# Reading a minibinder's interface with a TonB family protein

The surface this binder covers is a patch of β-strands and neighbouring loops on a TonB family protein from Altericroceibacterium. The binder has 91 residues in three helices.

Target sequence: MPIAAPIAPAITNAPAVKVATPPSDGVAAPITPPDFSAGQLNNPGPAYPYKSRKAHEQGVVLLKVLVSTDGRAKTLQIQESSGFGRLDREAMKTVRKWRFVPASQAGKPREAWVLVPVTFSLG

Starting binder: SREDYRFLYNVFNNMFALHQQYEGILSPEDIRRLEELIDEGLANAREFIKLDSSLSEEEKEENREAFLAIRRRQAAIKERMKAVIERGFRQ

All structures and outcomes here are computed estimates of the interface, and none has been tested by experiment. Each mutant makes one change to the best binder so far, the incumbent, and is compared with it.

## p.Tyr22Ser

Binder Tyr22, in helix 1, only grazes target Val19. Can serine take its place?

Result: The mutant scores below the incumbent. It cannot be placed reliably on the target, and so faint a contact does not explain the loss.

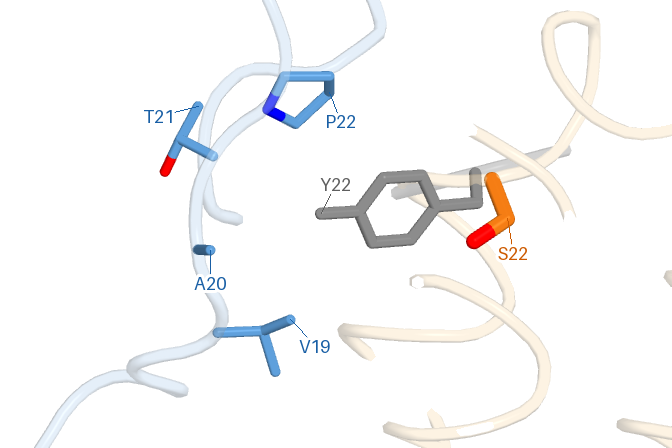
p.Tyr22Ser overlaid on the earlier pose near target Val19, with the old side chain gray, the new orange and target residues blue. These views use one predicted model apiece and draw its polar contacts as dashes; the discussion ignores those that don't recur across predictions.

## p.Phe89Leu

Binder Phe89, in helix 3, has no consistent target contact. Does leucine make a difference?

Result: Predicted affinity rises, and the change is kept. The binder shifts and Leu89 meets target Val27, suggesting a better hydrophobic fit against that loop.

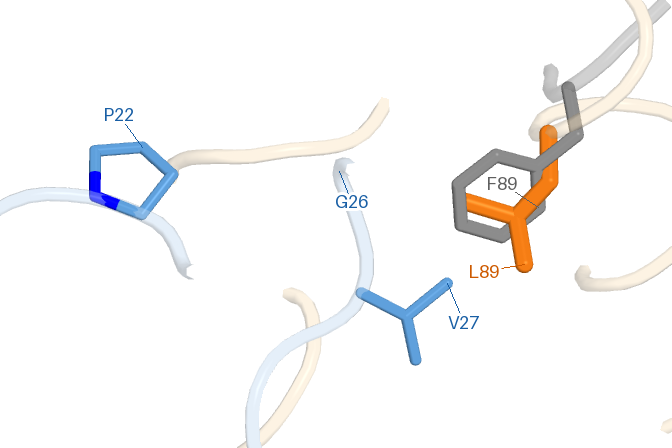
p.Phe89Leu beside target Pro22, Gly26 and Val27.

## p.Gln20Met

In helix 1, binder Gln20 rests against target Ala112. What happens with methionine, similar in length but nonpolar?

Result: This is expected to be a far weaker binder. No dependable pose emerges, so a need for the polar amide is only an inference.

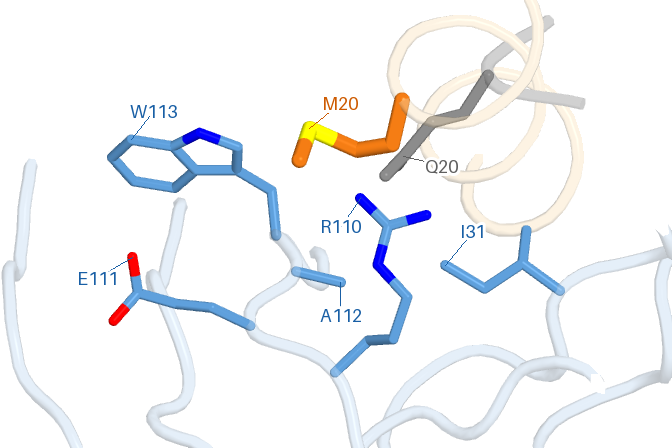
p.Gln20Met among target Ile31, Arg110, Glu111 and Ala112.

## p.Ser53Met

Binder Ser53, in helix 2, lacks a steady partner on the target. How does methionine fare here?

Result: The change is predicted to be beneficial and carries forward. In a shifted pose, Met53 lies against target Gln58 and Gly59, while binder Tyr22 loses contact with target Val27. The longer side chain probably covers surface that serine cannot reach.

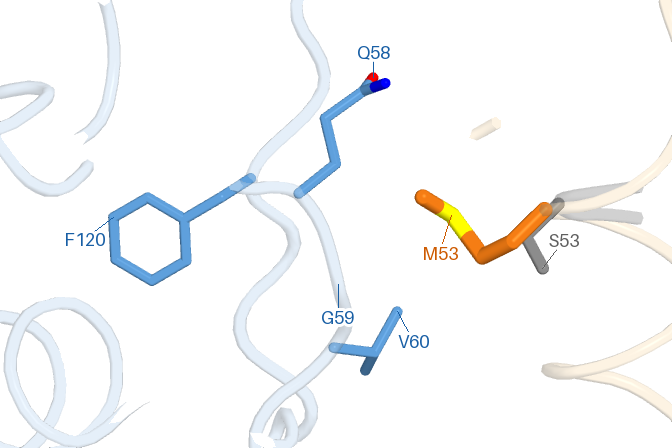
p.Ser53Met near target Gln58, Gly59 and Val60.

## p.Asn13Ile

Binder Asn13, in helix 1, touches target Val114 and Leu115 and hydrogen-bonds to the latter's backbone. Does isoleucine suit these hydrophobic neighbours?

Result: Predicted affinity falls. Ile13 contacts target Pro33 and Val114, but the hydrogen bond disappears. Even a hydrophobic strand has a polar backbone, which here seems to need a partner.

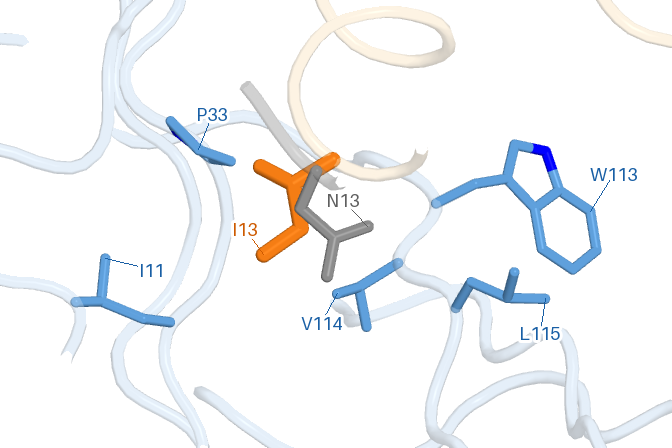
p.Asn13Ile with target Pro33, Val114 and Leu115.

## p.Asn14Glu

Next along helix 1, binder Asn14 brushes target Pro33. What does a negative charge do?

Result: The mutant scores above the incumbent and replaces it. Glu14 touches that proline just as lightly, leaving the gain unexplained.

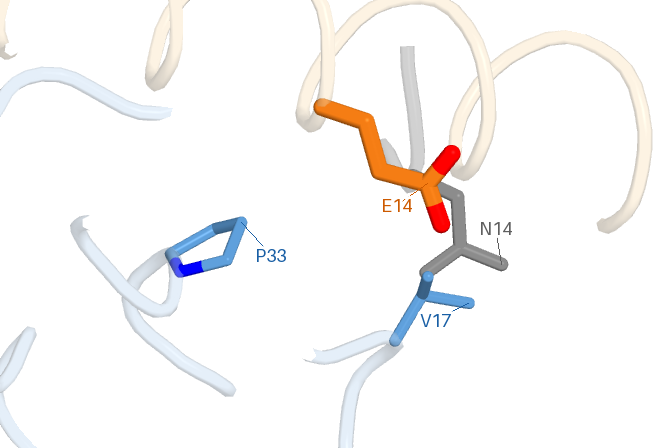
p.Asn14Glu near target Val17 and Pro33.

## p.Arg6Phe

Binder Arg6, early in helix 1, makes no lasting target contact. Does an aromatic ring matter here?

Result: The change is predicted to be neutral and is not kept. Phe6 merely skims target Ser37, probably burying little surface.

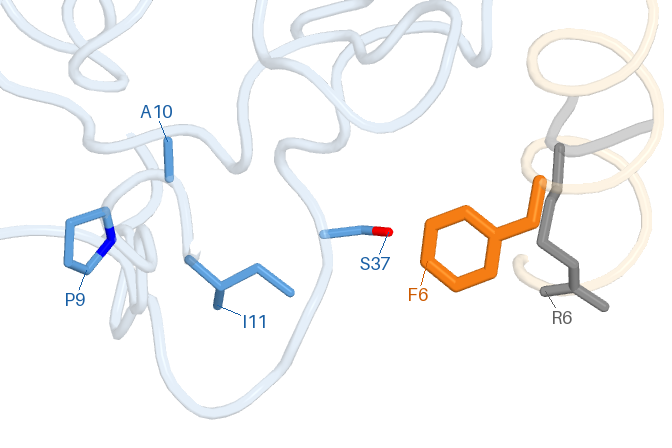
p.Arg6Phe near target Ile11 and Ser37.

## p.Phe16Leu

Binder Phe16, in helix 1, lies across target Lys64, Trp113, Val114 and Leu115. What follows from trimming it to leucine?

Result: The change is expected to enhance affinity and joins the incumbent. Leu16 keeps only target Trp113 and Val114. Meanwhile, binder Gln20 trades its packing and backbone hydrogen bond at target Trp113 for contacts with target Ile31 and Arg110 and a hydrogen bond to the backbone of target Glu111. A smaller, still hydrophobic residue may let its neighbour settle better.

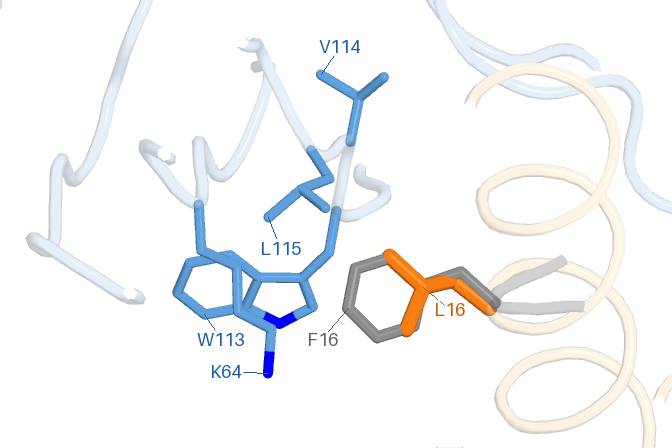
p.Phe16Leu with target Lys64, Trp113, Val114 and Leu115.

## p.Gln21Leu

Binder Gln21, in helix 1, lines the target loop from Ala28 to Ile31, hydrogen-bonding to the Ala28 backbone. How does leucine compare?

Result: Predicted affinity falls sharply. The binder moves, and Leu21 touches only target Ala28 and Ile31. Binder Leu16 loses target Trp113, and binder Gln20 loses target Arg110. The missing hydrogen bond may have held the helix in position.

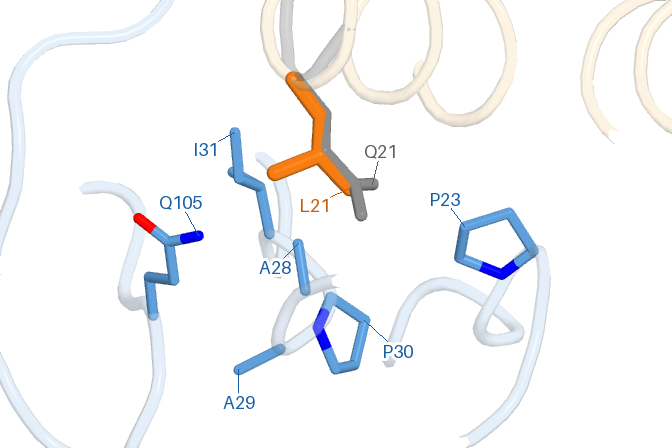
p.Gln21Leu near target Ala28 to Ile31, with the old binder overlaid on the new pose.

## p.Gln21Ile

What if binder Gln21, bonded to that same target loop, becomes the β-branched isoleucine?

Result: The mutant scores far below the incumbent. Ile21 retains only target Ile31 in an altered pose, and binder Gln20 parts from target Ile31 and Arg110. Loss of the amide is again the likely cause.

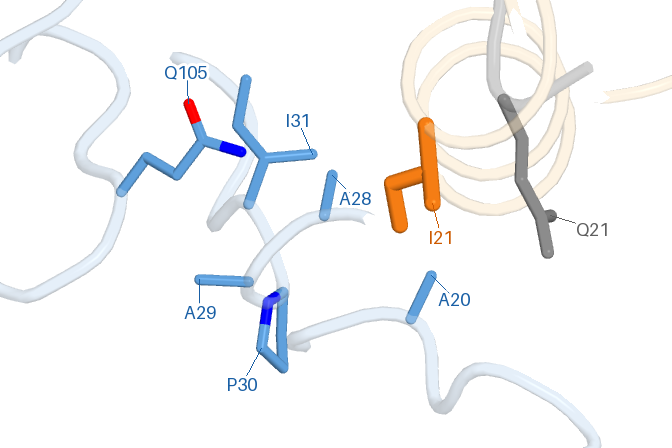
p.Gln21Ile beside target Ala28 to Ile31.

## p.Leu16Asn

Binder Leu16 sits against target Trp113 and Val114. Does asparagine, similar in size but polar, serve?

Result: The change is predicted to be strongly deleterious. The binder repositions, and Asn16 holds no steady contact, suggesting that this site needs hydrophobicity as well as modest size.

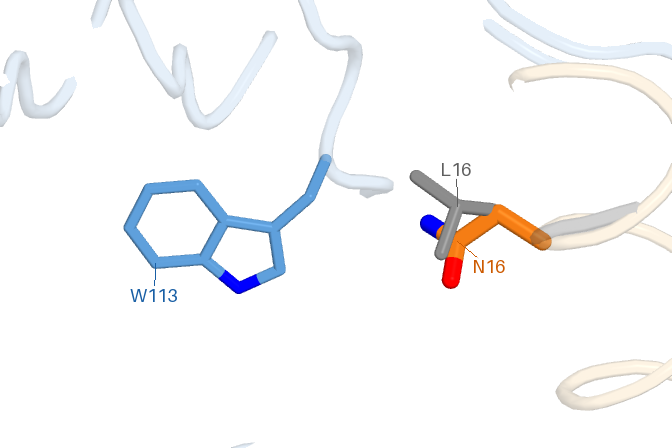
p.Leu16Asn near target Trp113, with the old binder overlaid on the new pose.

## p.Arg46Glu

Binder Arg46, in helix 2, lies against target Glu80 and forms a salt bridge with it. What does reversing the charge do?

Result: It is expected to reduce affinity greatly. The mutant's placement is uncertain, but replacing attraction with repulsion is a plausible cause.

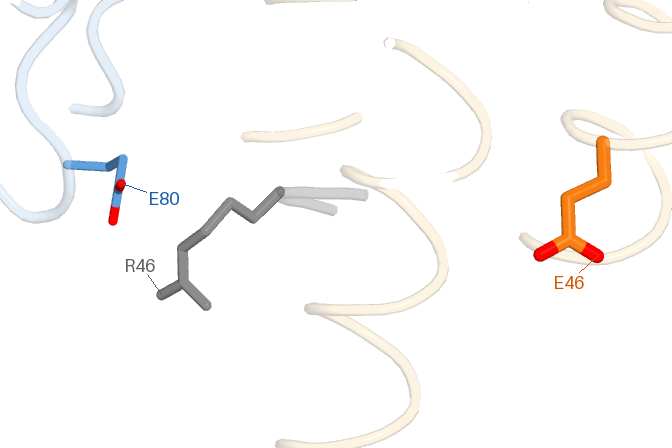
p.Arg46Glu overlaid on the earlier pose beside target Glu80.

## p.Gln20Trp

Binder Gln20 now contacts target Ile31, Arg110 and Ala112 and hydrogen-bonds to the backbone of target Glu111. How does tryptophan, a larger hydrogen-bond donor, perform?

Result: Predicted affinity falls steeply. Trp20 keeps the bond and touches target Ala112 and Trp113, but the pose changes and binder Gln21 loses its packing against target Ala28 and Ala29. Together with methionine, this suggests that both size and polarity matter.

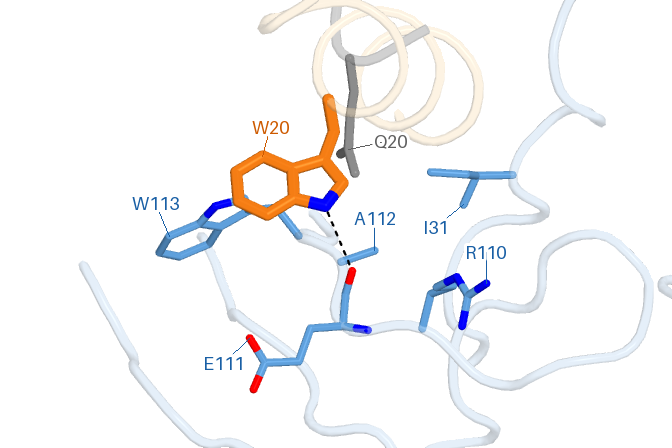
p.Gln20Trp among target Ile31 and Arg110 to Trp113.

## p.Gln21Met

Binder Gln21 spans target Ala28 to Ile31. Can flexible, unbranched methionine do its job?

Result: The mutant is expected to be a much weaker binder. After a shift, Met21 still touches target Ala29, Pro30 and Ile31. All three replacements lack the hydrogen bond to target Ala28, which points to that bond as the key.

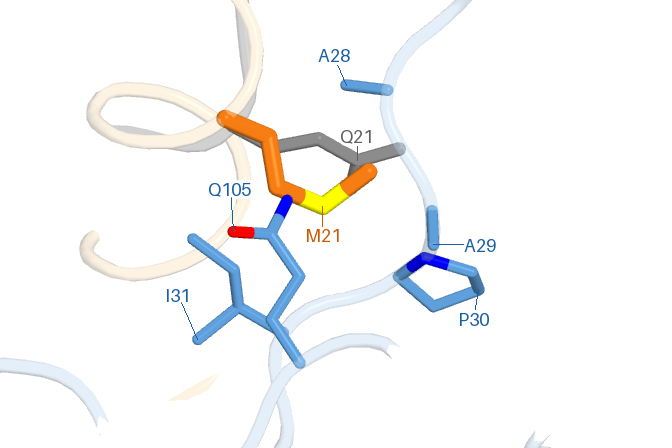
p.Gln21Met beside target Ala28 to Ile31.

## p.Ile49Leu

Binder Ile49, in helix 2, nestles against target Val60 and Leu62. Does moving its branch point matter?

Result: Leucine scores below the incumbent. The binder shifts and Leu49 reaches only target Val60, so isoleucine's shape probably fits this patch better.

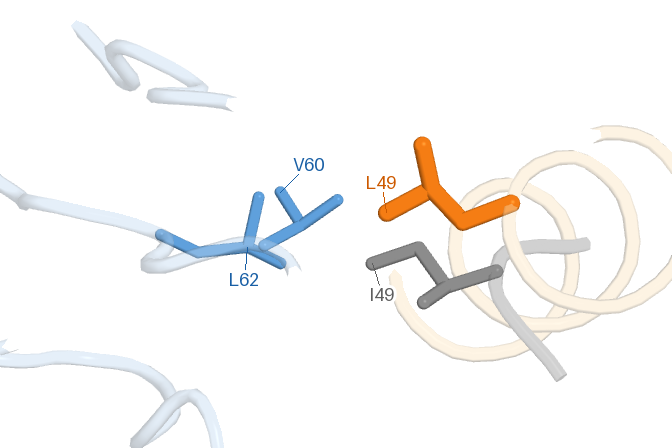
p.Ile49Leu with target Val60 and Leu62.

## p.Leu16Glu

Binder Leu16 covers target Trp113 and Val114, with target Lys64 nearby. What does glutamate bring?

Result: The change is predicted to be highly deleterious. Glu16 forms a salt bridge with target Lys64 in a different pose, but that apparently cannot repay the lost hydrophobic packing.

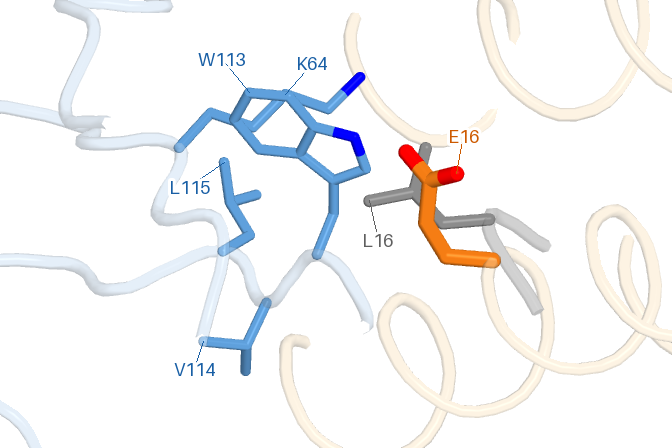
p.Leu16Glu among target Lys64, Trp113 and Val114.

## p.Tyr9Ile

Binder Tyr9, in helix 1, leans on target Pro117. How does the smaller isoleucine compare?

Result: Predicted affinity rises, making this mutant the incumbent. Ile9 keeps the proline contact and binder Tyr5 now shares it, perhaps because removing the ring makes room.

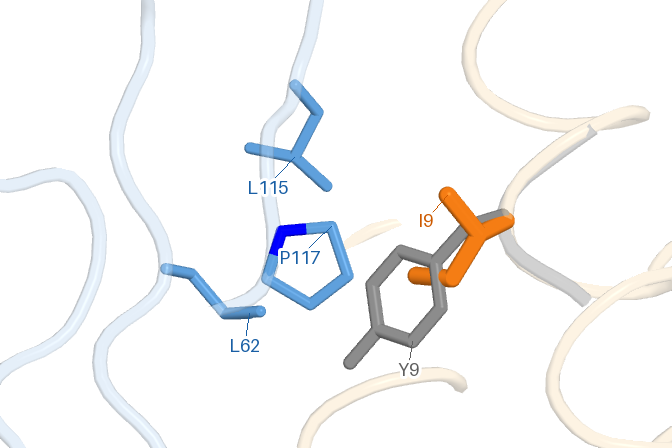
p.Tyr9Ile near target Leu62, Leu115 and Pro117.

## What this target wants

The best design combines p.Tyr9Ile, p.Asn14Glu, p.Phe16Leu, p.Ser53Met and p.Phe89Leu. It scores far above the start, and its interface is predicted with confidence.

Final binder: SREDYRFLINVFNEMLALHQQYEGILSPEDIRRLEELIDEGLANAREFIKLDMSLSEEEKEENREAFLAIRRRQAAIKERMKAVIERGLRQ

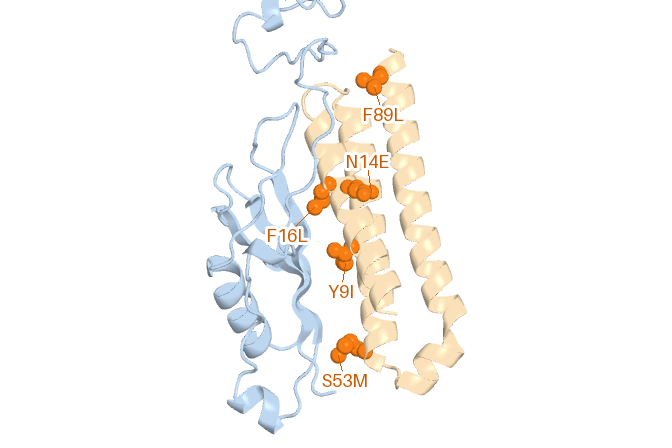
The final complex, with the target pale blue, the binder pale orange and side chains that differ from the start as orange spheres.

The predictions favor amides on helix 1 that hydrogen-bond to the target's backbone: binder Asn13 to target Leu115, binder Gln20 to target Glu111, and binder Gln21 to target Ala28. Beside them, they favor medium-sized aliphatic side chains, with binder Ile9 on target Pro117 and binder Leu16 on target Trp113 and Val114.

On helix 2, they favor a positive Arg46 opposite target Glu80, a β-branched Ile49 over target Val60 and Leu62, and a long Met53 reaching target Gln58 and Gly59. Binder Glu14, Tyr22 and Leu89 are also preferred, although none has a firm contact in the final model.

By the same predictions, a binder should avoid hydrophobic replacements for the three amides, polar or acidic side chains at position 16, and a negative charge at position 46.